The target is immunity protein 22 of a polymorphic toxin system from Pedobacter. Its binding site combines charged and hydrophobic side chains on strands, a helical patch, and a loop carrying a tryptophan.

Target sequence: MAIWQYTIEIIPRGALSDLGTLGFITLDDYNNFDFWENFDLEIEFFDSLTGGLERSRSWSGDIILYGDSESTCIRFFLEGSKISGIDVRIDFRYNYSEILNSVIEFCHLNGFVIIDNLEILDLNSIFFVHHIEKSEQFITYKRLFGDPI

Starting 94-residue minibinder: KIPRRLRREAYDVMEEAFRELKNDENGESFEDFFKDEEVRRRFRGDDFDDFEDIDFDGNPEDFERLLEKLINYVKDDKLKKKIEKTAEILEEYI

The predicted pose of the binder on its target:
């Protein structure tokens, strides 16, 4: 993953009923909890999320890729034919607030929440941009490239 | 079986490796990787229609074996060490 990229995951809000918490989760829970166990959604369900990105080839049959893996992209991880994970990479070199707003709007409308580095975040687009801009990844990017976003 | 964070790291390391291979020698290293006999037998079968798709179920042995083959084709020493480290950790789950 490039230094200009930042990765978040989205999961169904309903998965939290079994996990029982918002905010920070343990690494053990992140590693072992199946957020998608009770959710069997088709890829087309996410058309409003992915519609601005072109589906492209991935190196693995376990990954469906929308966009550019070195820039802005959305990745669907599969176990068999079932979605087992979704992540979003944003690219600090471009207007990343646009993709973030789209992701947060999708999550709000469809009952999803965001995981960012073991933290389950409540959906608020304005504060989420601010949250990312406080991250070590963003600070490192700014230090090396001197390119404000 | 594989912890989610380790699985995601393994995918990311493989992605970085394949990106290097695609950029190396006008993509010849990428093509050479998919012509490797063990890669074809283990991950692609006899089908030659599409050389960029590897069909594996993400079990630790498949991840580890794929990484071991990638070491033979990756030229960047920093990336080789990352691949070796990831493969070593995956062995604990085989």
């Amino acid at each position: 993953m490039a230094i200009w990229q930042y990765t978040i995951e989205i999961i169904p809000r309903g998965a939290l009923s079994d996990l029982g918490t918002l905010g920070f989760i343990t690494l053990d829970d992140y590693n072992n909890f199946d957020f998608w166990e009770n959710f069997d959604l088709e890829i087309e369900f996410f058309d409003s999320l992915t519609g601005g990105l072109e589906r492209s080839r991935s190196w693995s049959g376990d990954i469906i890729l929308y966009g550019d893996s070195e820039s802005t992209c959305i990745r669907f991880f599969l176990e068999g034919s079932k979605i087992s994970g979704i992540d979003v990479r944003i690219d600090f070199r471009y207007n990343y607030s646009e993709i973030l707003n789209s992701v947060i709007e999708f999550c709000h409308l469809n009952g999803f929440v965001i995981i960012d580095n073991l933290e389950i975040l409540d959906l608020n687009s304005i504060f989420f941009v601010h949250h990312i801009e406080k991250s070590e990844q963003f600070i490192t990017y700014k230090r090396l490239f001197g390119d404000p976003i | 079986k594989i912890p989610r964070r380790l699985r995601r790291e393994a995918y990311d390391v493989m992605e970085e490796a394949f990106r290097e291979l695609k950029n190396d020698e006008n993509g010849e290293s990428f093509e050479d990787f998919f012509k490797d006999e063990e890669v074809r037998r283990r991950f692609r079968g006899d089908d030659f229609d599409d050389f960029e798709d590897i069909d594996f179920d993400g079990n630790p042995e498949d991840f580890e074996r794929l990484l071991e083959k990638l070491i033979n084709y990756v030229k960047d020493d920093k990336l080789k060490k990352k691949i070796e480290k990831t493969a070593e950790i995956l062995e604990e789950y085989i």

The binder's first helix runs across the site, while its residues 50 to 55 meet the target loop from R57 to D62. All structures and binding effects here are computed, and only experiments could confirm them. Each variant is made from the best design so far, called the parent.

What does E52W/D53Y do, given that binder E52 forms a salt bridge with target R57 and binder D53 only grazes the same loop? The variant ranks about level with the parent and is not kept. The new tryptophan rests against target W59 and the tyrosine against target G61, perhaps offsetting the lost charge pair.

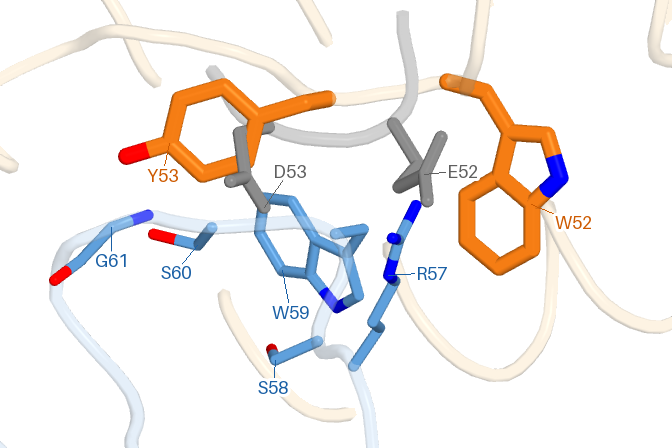
E52W/D53Y beside target R57 through G61, with old side chains gray, new ones orange and target residues blue. Throughout, dashed lines are the polar contacts of just the one model drawn; some don't hold up in repeat predictions, and the text doesn't count them.

How does R8A/F56L fare, when binder R8 pairs with target E9 and lies against F77, and binder F56 skims the target loop? It ranks lower, so the parent stays. Alanine makes no lasting contact, while the leucine backbone hydrogen-bonds to target D62. Losing the arginine's interactions is a plausible cause, though the substitutions are not separated.

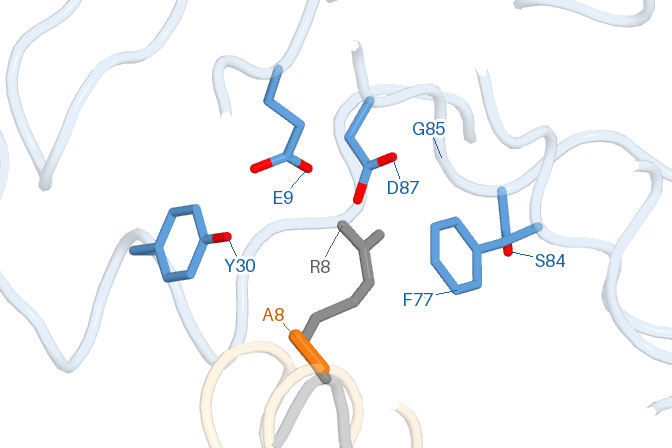
R8A with nearby target residues, including E9, F77 and D87.

Binder D55 sits close to another negative charge, target D62, so what follows from D55K? The substitution is predicted to improve binding and enters the parent. The lysine hydrogen-bonds to the backbone of target G61 and G80, and binder residues 52, 54 and 57 gain backbone hydrogen bonds to the target loop. Relief of charge repulsion probably lets the loops settle together.

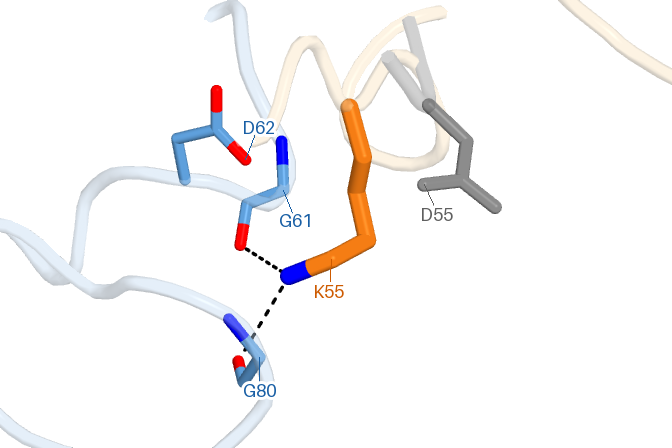
D55K beside target G61, D62 and G80.

What if K55S/F56L replaces that lysine along with binder F56, which now touches target W59 and bonds through its backbone to target D62? This variant ranks higher and becomes the parent. The serine hydrogen-bonds to D62 and the leucine keeps the backbone bond, although binder Y11 loses its contact with D62. Position 55 apparently needs no positive charge, but neither substitution can take sole credit.

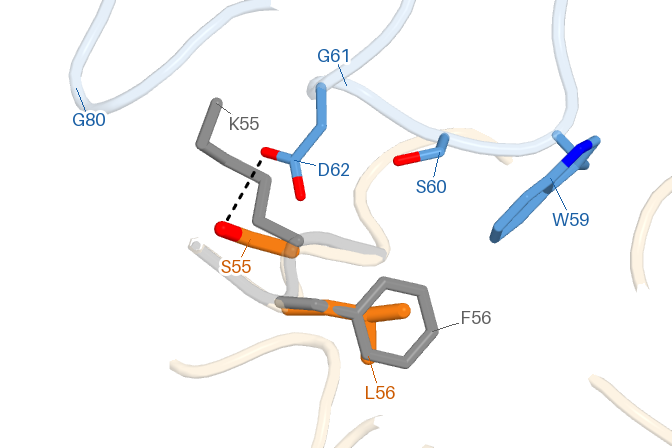
K55S/F56L with target W59 through D62 and G80.

Does I54V matter, where binder I54 leans on target W59 and makes backbone hydrogen bonds to S60 and G61? Predicted binding hardly changes, and the parent is retained. Valine preserves these contacts and adds others with target W59 and S60, suggesting that a smaller branched side chain can do the same job.

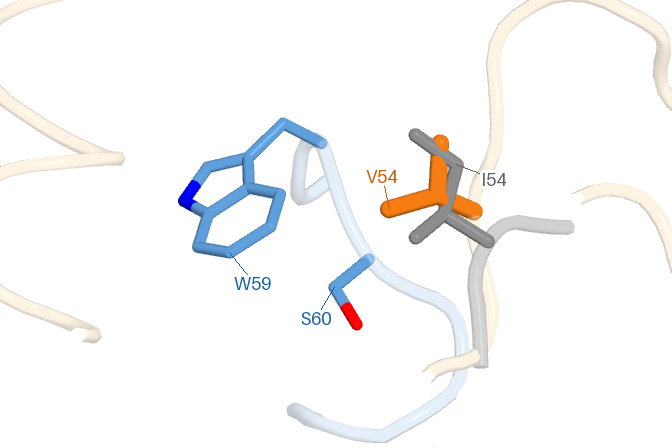
I54V beside target W59 and S60.

What about E52I/I54V, which also replaces binder E52, with its salt bridge to target R57 and backbone bond to target G61? The pair is predicted to impair binding and is dropped. Binder I52 makes only glancing contact, and V54 keeps just the bond to target S60. Since I54V alone is neutral, suspicion falls on E52I.

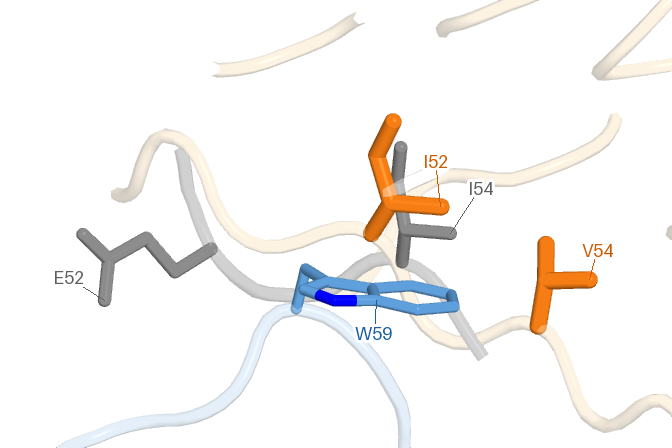
E52I/I54V near target W59, with the old binder overlaid on the new pose.

How does I54P compare, putting proline where the binder's isoleucine meets target W59? It ranks below the parent, which stays. The backbone bonds to target S60 and G61 survive, but the packing against W59 disappears. Proline's constrained ring probably cannot cover the tryptophan as isoleucine or valine can.

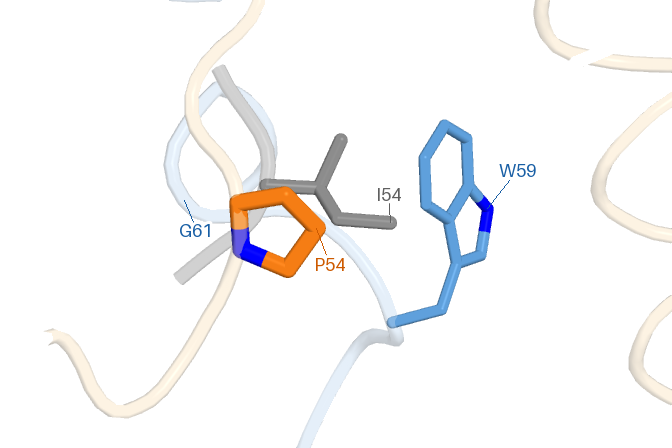
I54P beside target W59 and G61.

Binder D53 only brushes target G61, so what comes of D53N? The ranking is essentially unchanged, and the aspartate is retained. Asparagine also stays at the fringe, and binder I54 loses its contact with target W59. The charge at position 53 seems to matter little.

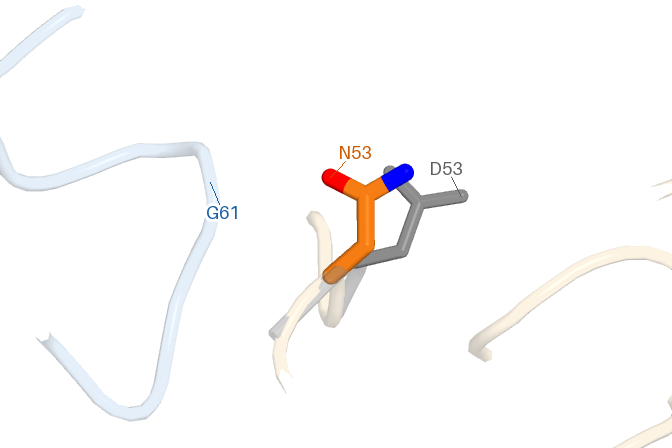
D53N beside target G61.

In the binder's first helix, E15 forms salt bridges with target R75 and R89, so what is the effect of E15W? It is predicted to impair binding and is not adopted. The tryptophan contacts target S58, I63, S69 and R75, but both salt bridges vanish, and binder Y11, M14 and I54 all lose their packing against target W59. The bulky ring likely disturbs that cluster while depriving the arginines of an acidic partner.

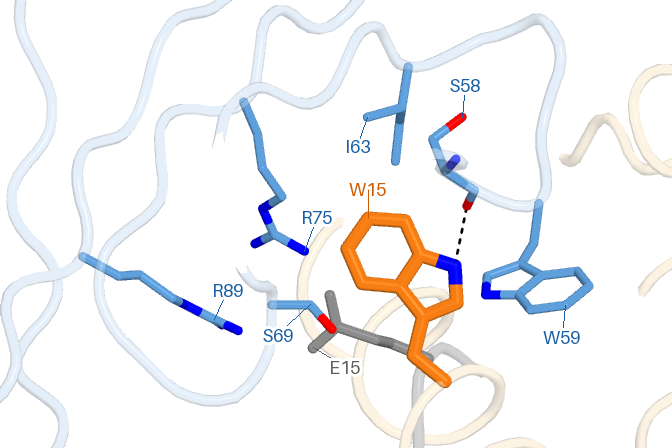
E15W among target S58, W59, I63, S69, R75 and R89.

What happens with E52I alone, replacing the binder glutamate that engages target R57 and G61? The variant ranks lower and is set aside. Both interactions are lost, and the isoleucine scarcely reaches target W59 and S60. This supports E52I as the harmful half of the earlier pair.

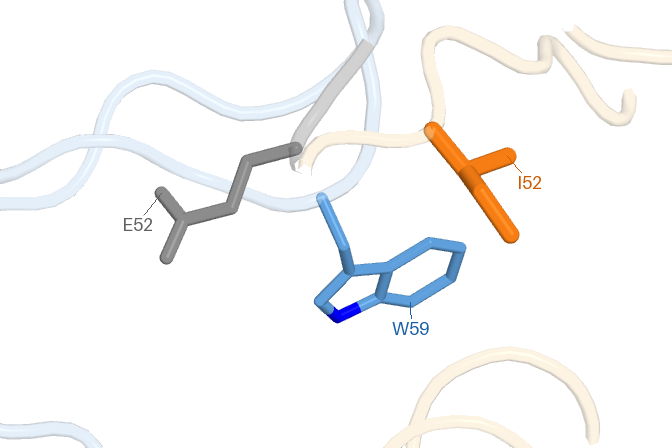
E52I near target W59, with the old binder overlaid on the new pose.

And E52D, which shortens the side chain reaching target R57 but keeps its charge? It ranks about the same, leaving the parent in place. Aspartate holds no stable target contact, so the lost salt bridge cannot by itself explain the isoleucine result. Since tryptophan is also tolerated in a pair, isoleucine's branching near the backbone may suit this spot in the fourth helix poorly.

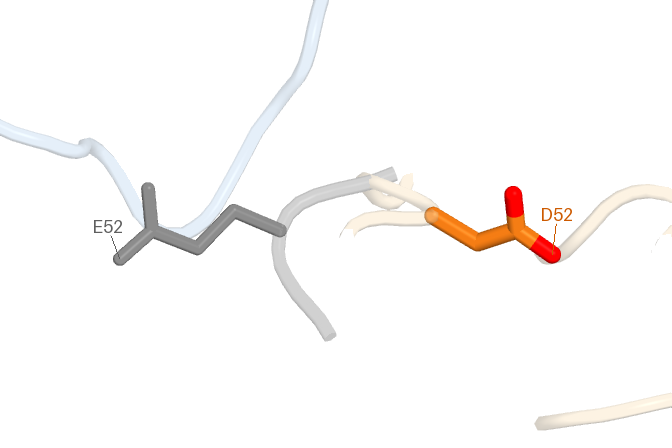
E52D, with the old binder overlaid on the new pose.

Binder N26 lies in a loop with no lasting target contact, so how does N26G fare? It ranks higher and becomes the new parent. Glycine does not engage the target either, but binder F30 now lies against target S58 and W59, and binder E15 also reaches W59. Meanwhile, binder I54 and S55 lose their hydrogen bonds to the target loop. Glycine's backbone freedom may help the second helix approach the target.

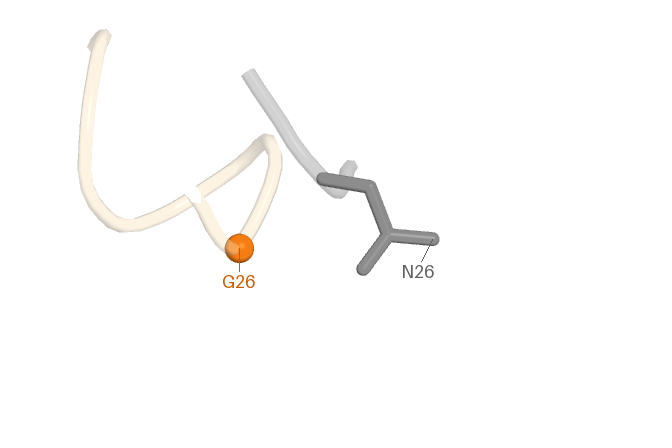
N26G in a binder loop.

What does D53N/I54V do in this parent, where binder D53 has no stable partner and I54 rests on target W59 and S60? Predicted binding stays about level, and neither substitution is kept. Asparagine remains unengaged and valine touches only S60. The result agrees with the neutral outcome of each substitution alone.

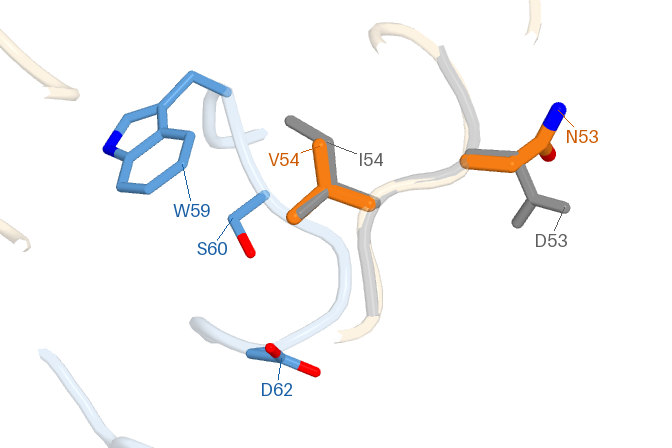
D53N/I54V with target W59, S60 and D62.

Binder D57 touches target E79 and hydrogen-bonds to target D62 and G80, so does D57N shift the ranking? It makes little difference, and the parent stands. Asparagine retains only the bond to the G80 backbone. Removing a negative charge near acidic target residues may compensate for the lost contacts.

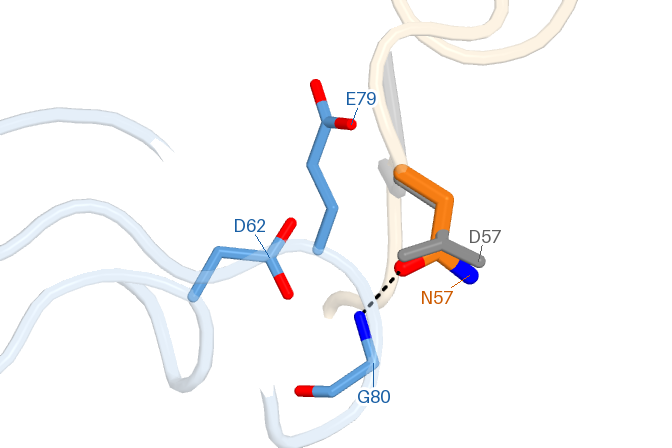
D57N beside target D62, E79 and G80.

What results from F30Y/E31L in the second helix, where binder F30 meets target S58 and W59, and binder E31 hydrogen-bonds to the backbone of target R57? The variant ranks far lower and is discarded. Neither new side chain holds on to the target, and binder F34 and E52 also lose contacts with R57. The helix appears to disengage, though the added hydroxyl, the lost glutamate or both could be responsible.

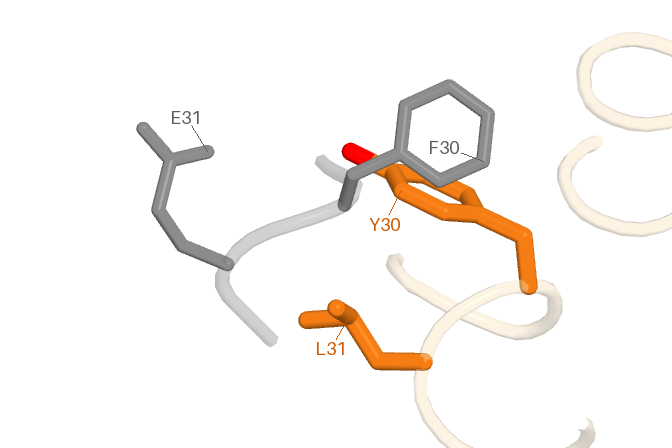
F30Y/E31L, with the old binder overlaid on the new pose.

Near the binder's N terminus, I2 just grazes target N31, so what does I2V do? It is predicted to impair binding greatly, and the isoleucine stays. Valine has no lasting contact, and farther away binder F30 loses target W59 while binder E31 loses its hydrogen bond to target R57. The local contacts do not explain so large an effect.

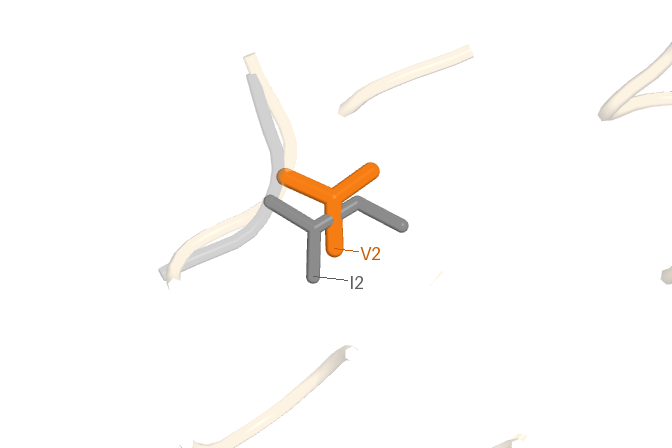
I2V near the binder's N terminus.

The best design overall carries N26G/D55S/F56L. It ranks far higher than the start, and its interface is predicted with confidence.

Final sequence: KIPRRLRREAYDVMEEAFRELKNDEGGESFEDFFKDEEVRRRFRGDDFDDFEDISLDGNPEDFERLLEKLINYVKDDKLKKKIEKTAEILEEYI

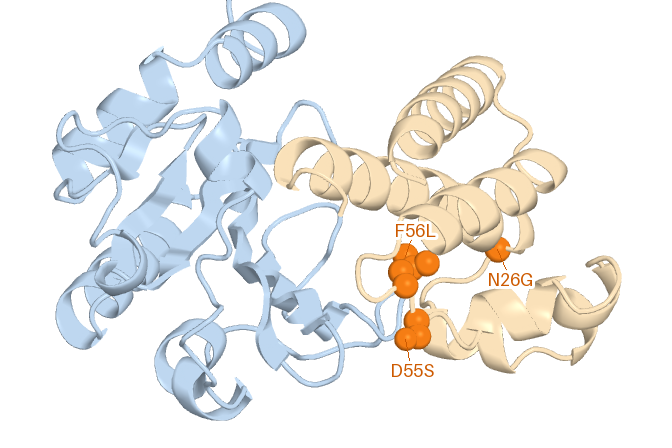
The final complex, with the target pale blue, the binder pale orange and the N26G/D55S/F56L substitutions as orange spheres.

The predictions favor a binder whose first helix matches the target's charges: acidic D12 and E15 facing target R75 and R89, R7 facing target E79, and R8 facing target E9 and D87. Binder R4 adds hydrogen bonds around target Y30 to F33. Target W59 is surrounded by aromatic and hydrophobic side chains at binder positions 11, 14, 18, 30 and 54, with isoleucine or valine acceptable at 54.

The models also favor glycine at binder position 26, retention of I2 and the F30 and E31 pair, and a non-acidic residue at 55 near target D62, best seen as serine alongside L56. Binder positions 53 and 57 tolerate asparagine. The changes predicted to impair binding, and so to be avoided, are tryptophan at 15, isoleucine at 52, proline at 54, R8A/F56L and, above all, F30Y/E31L and I2V.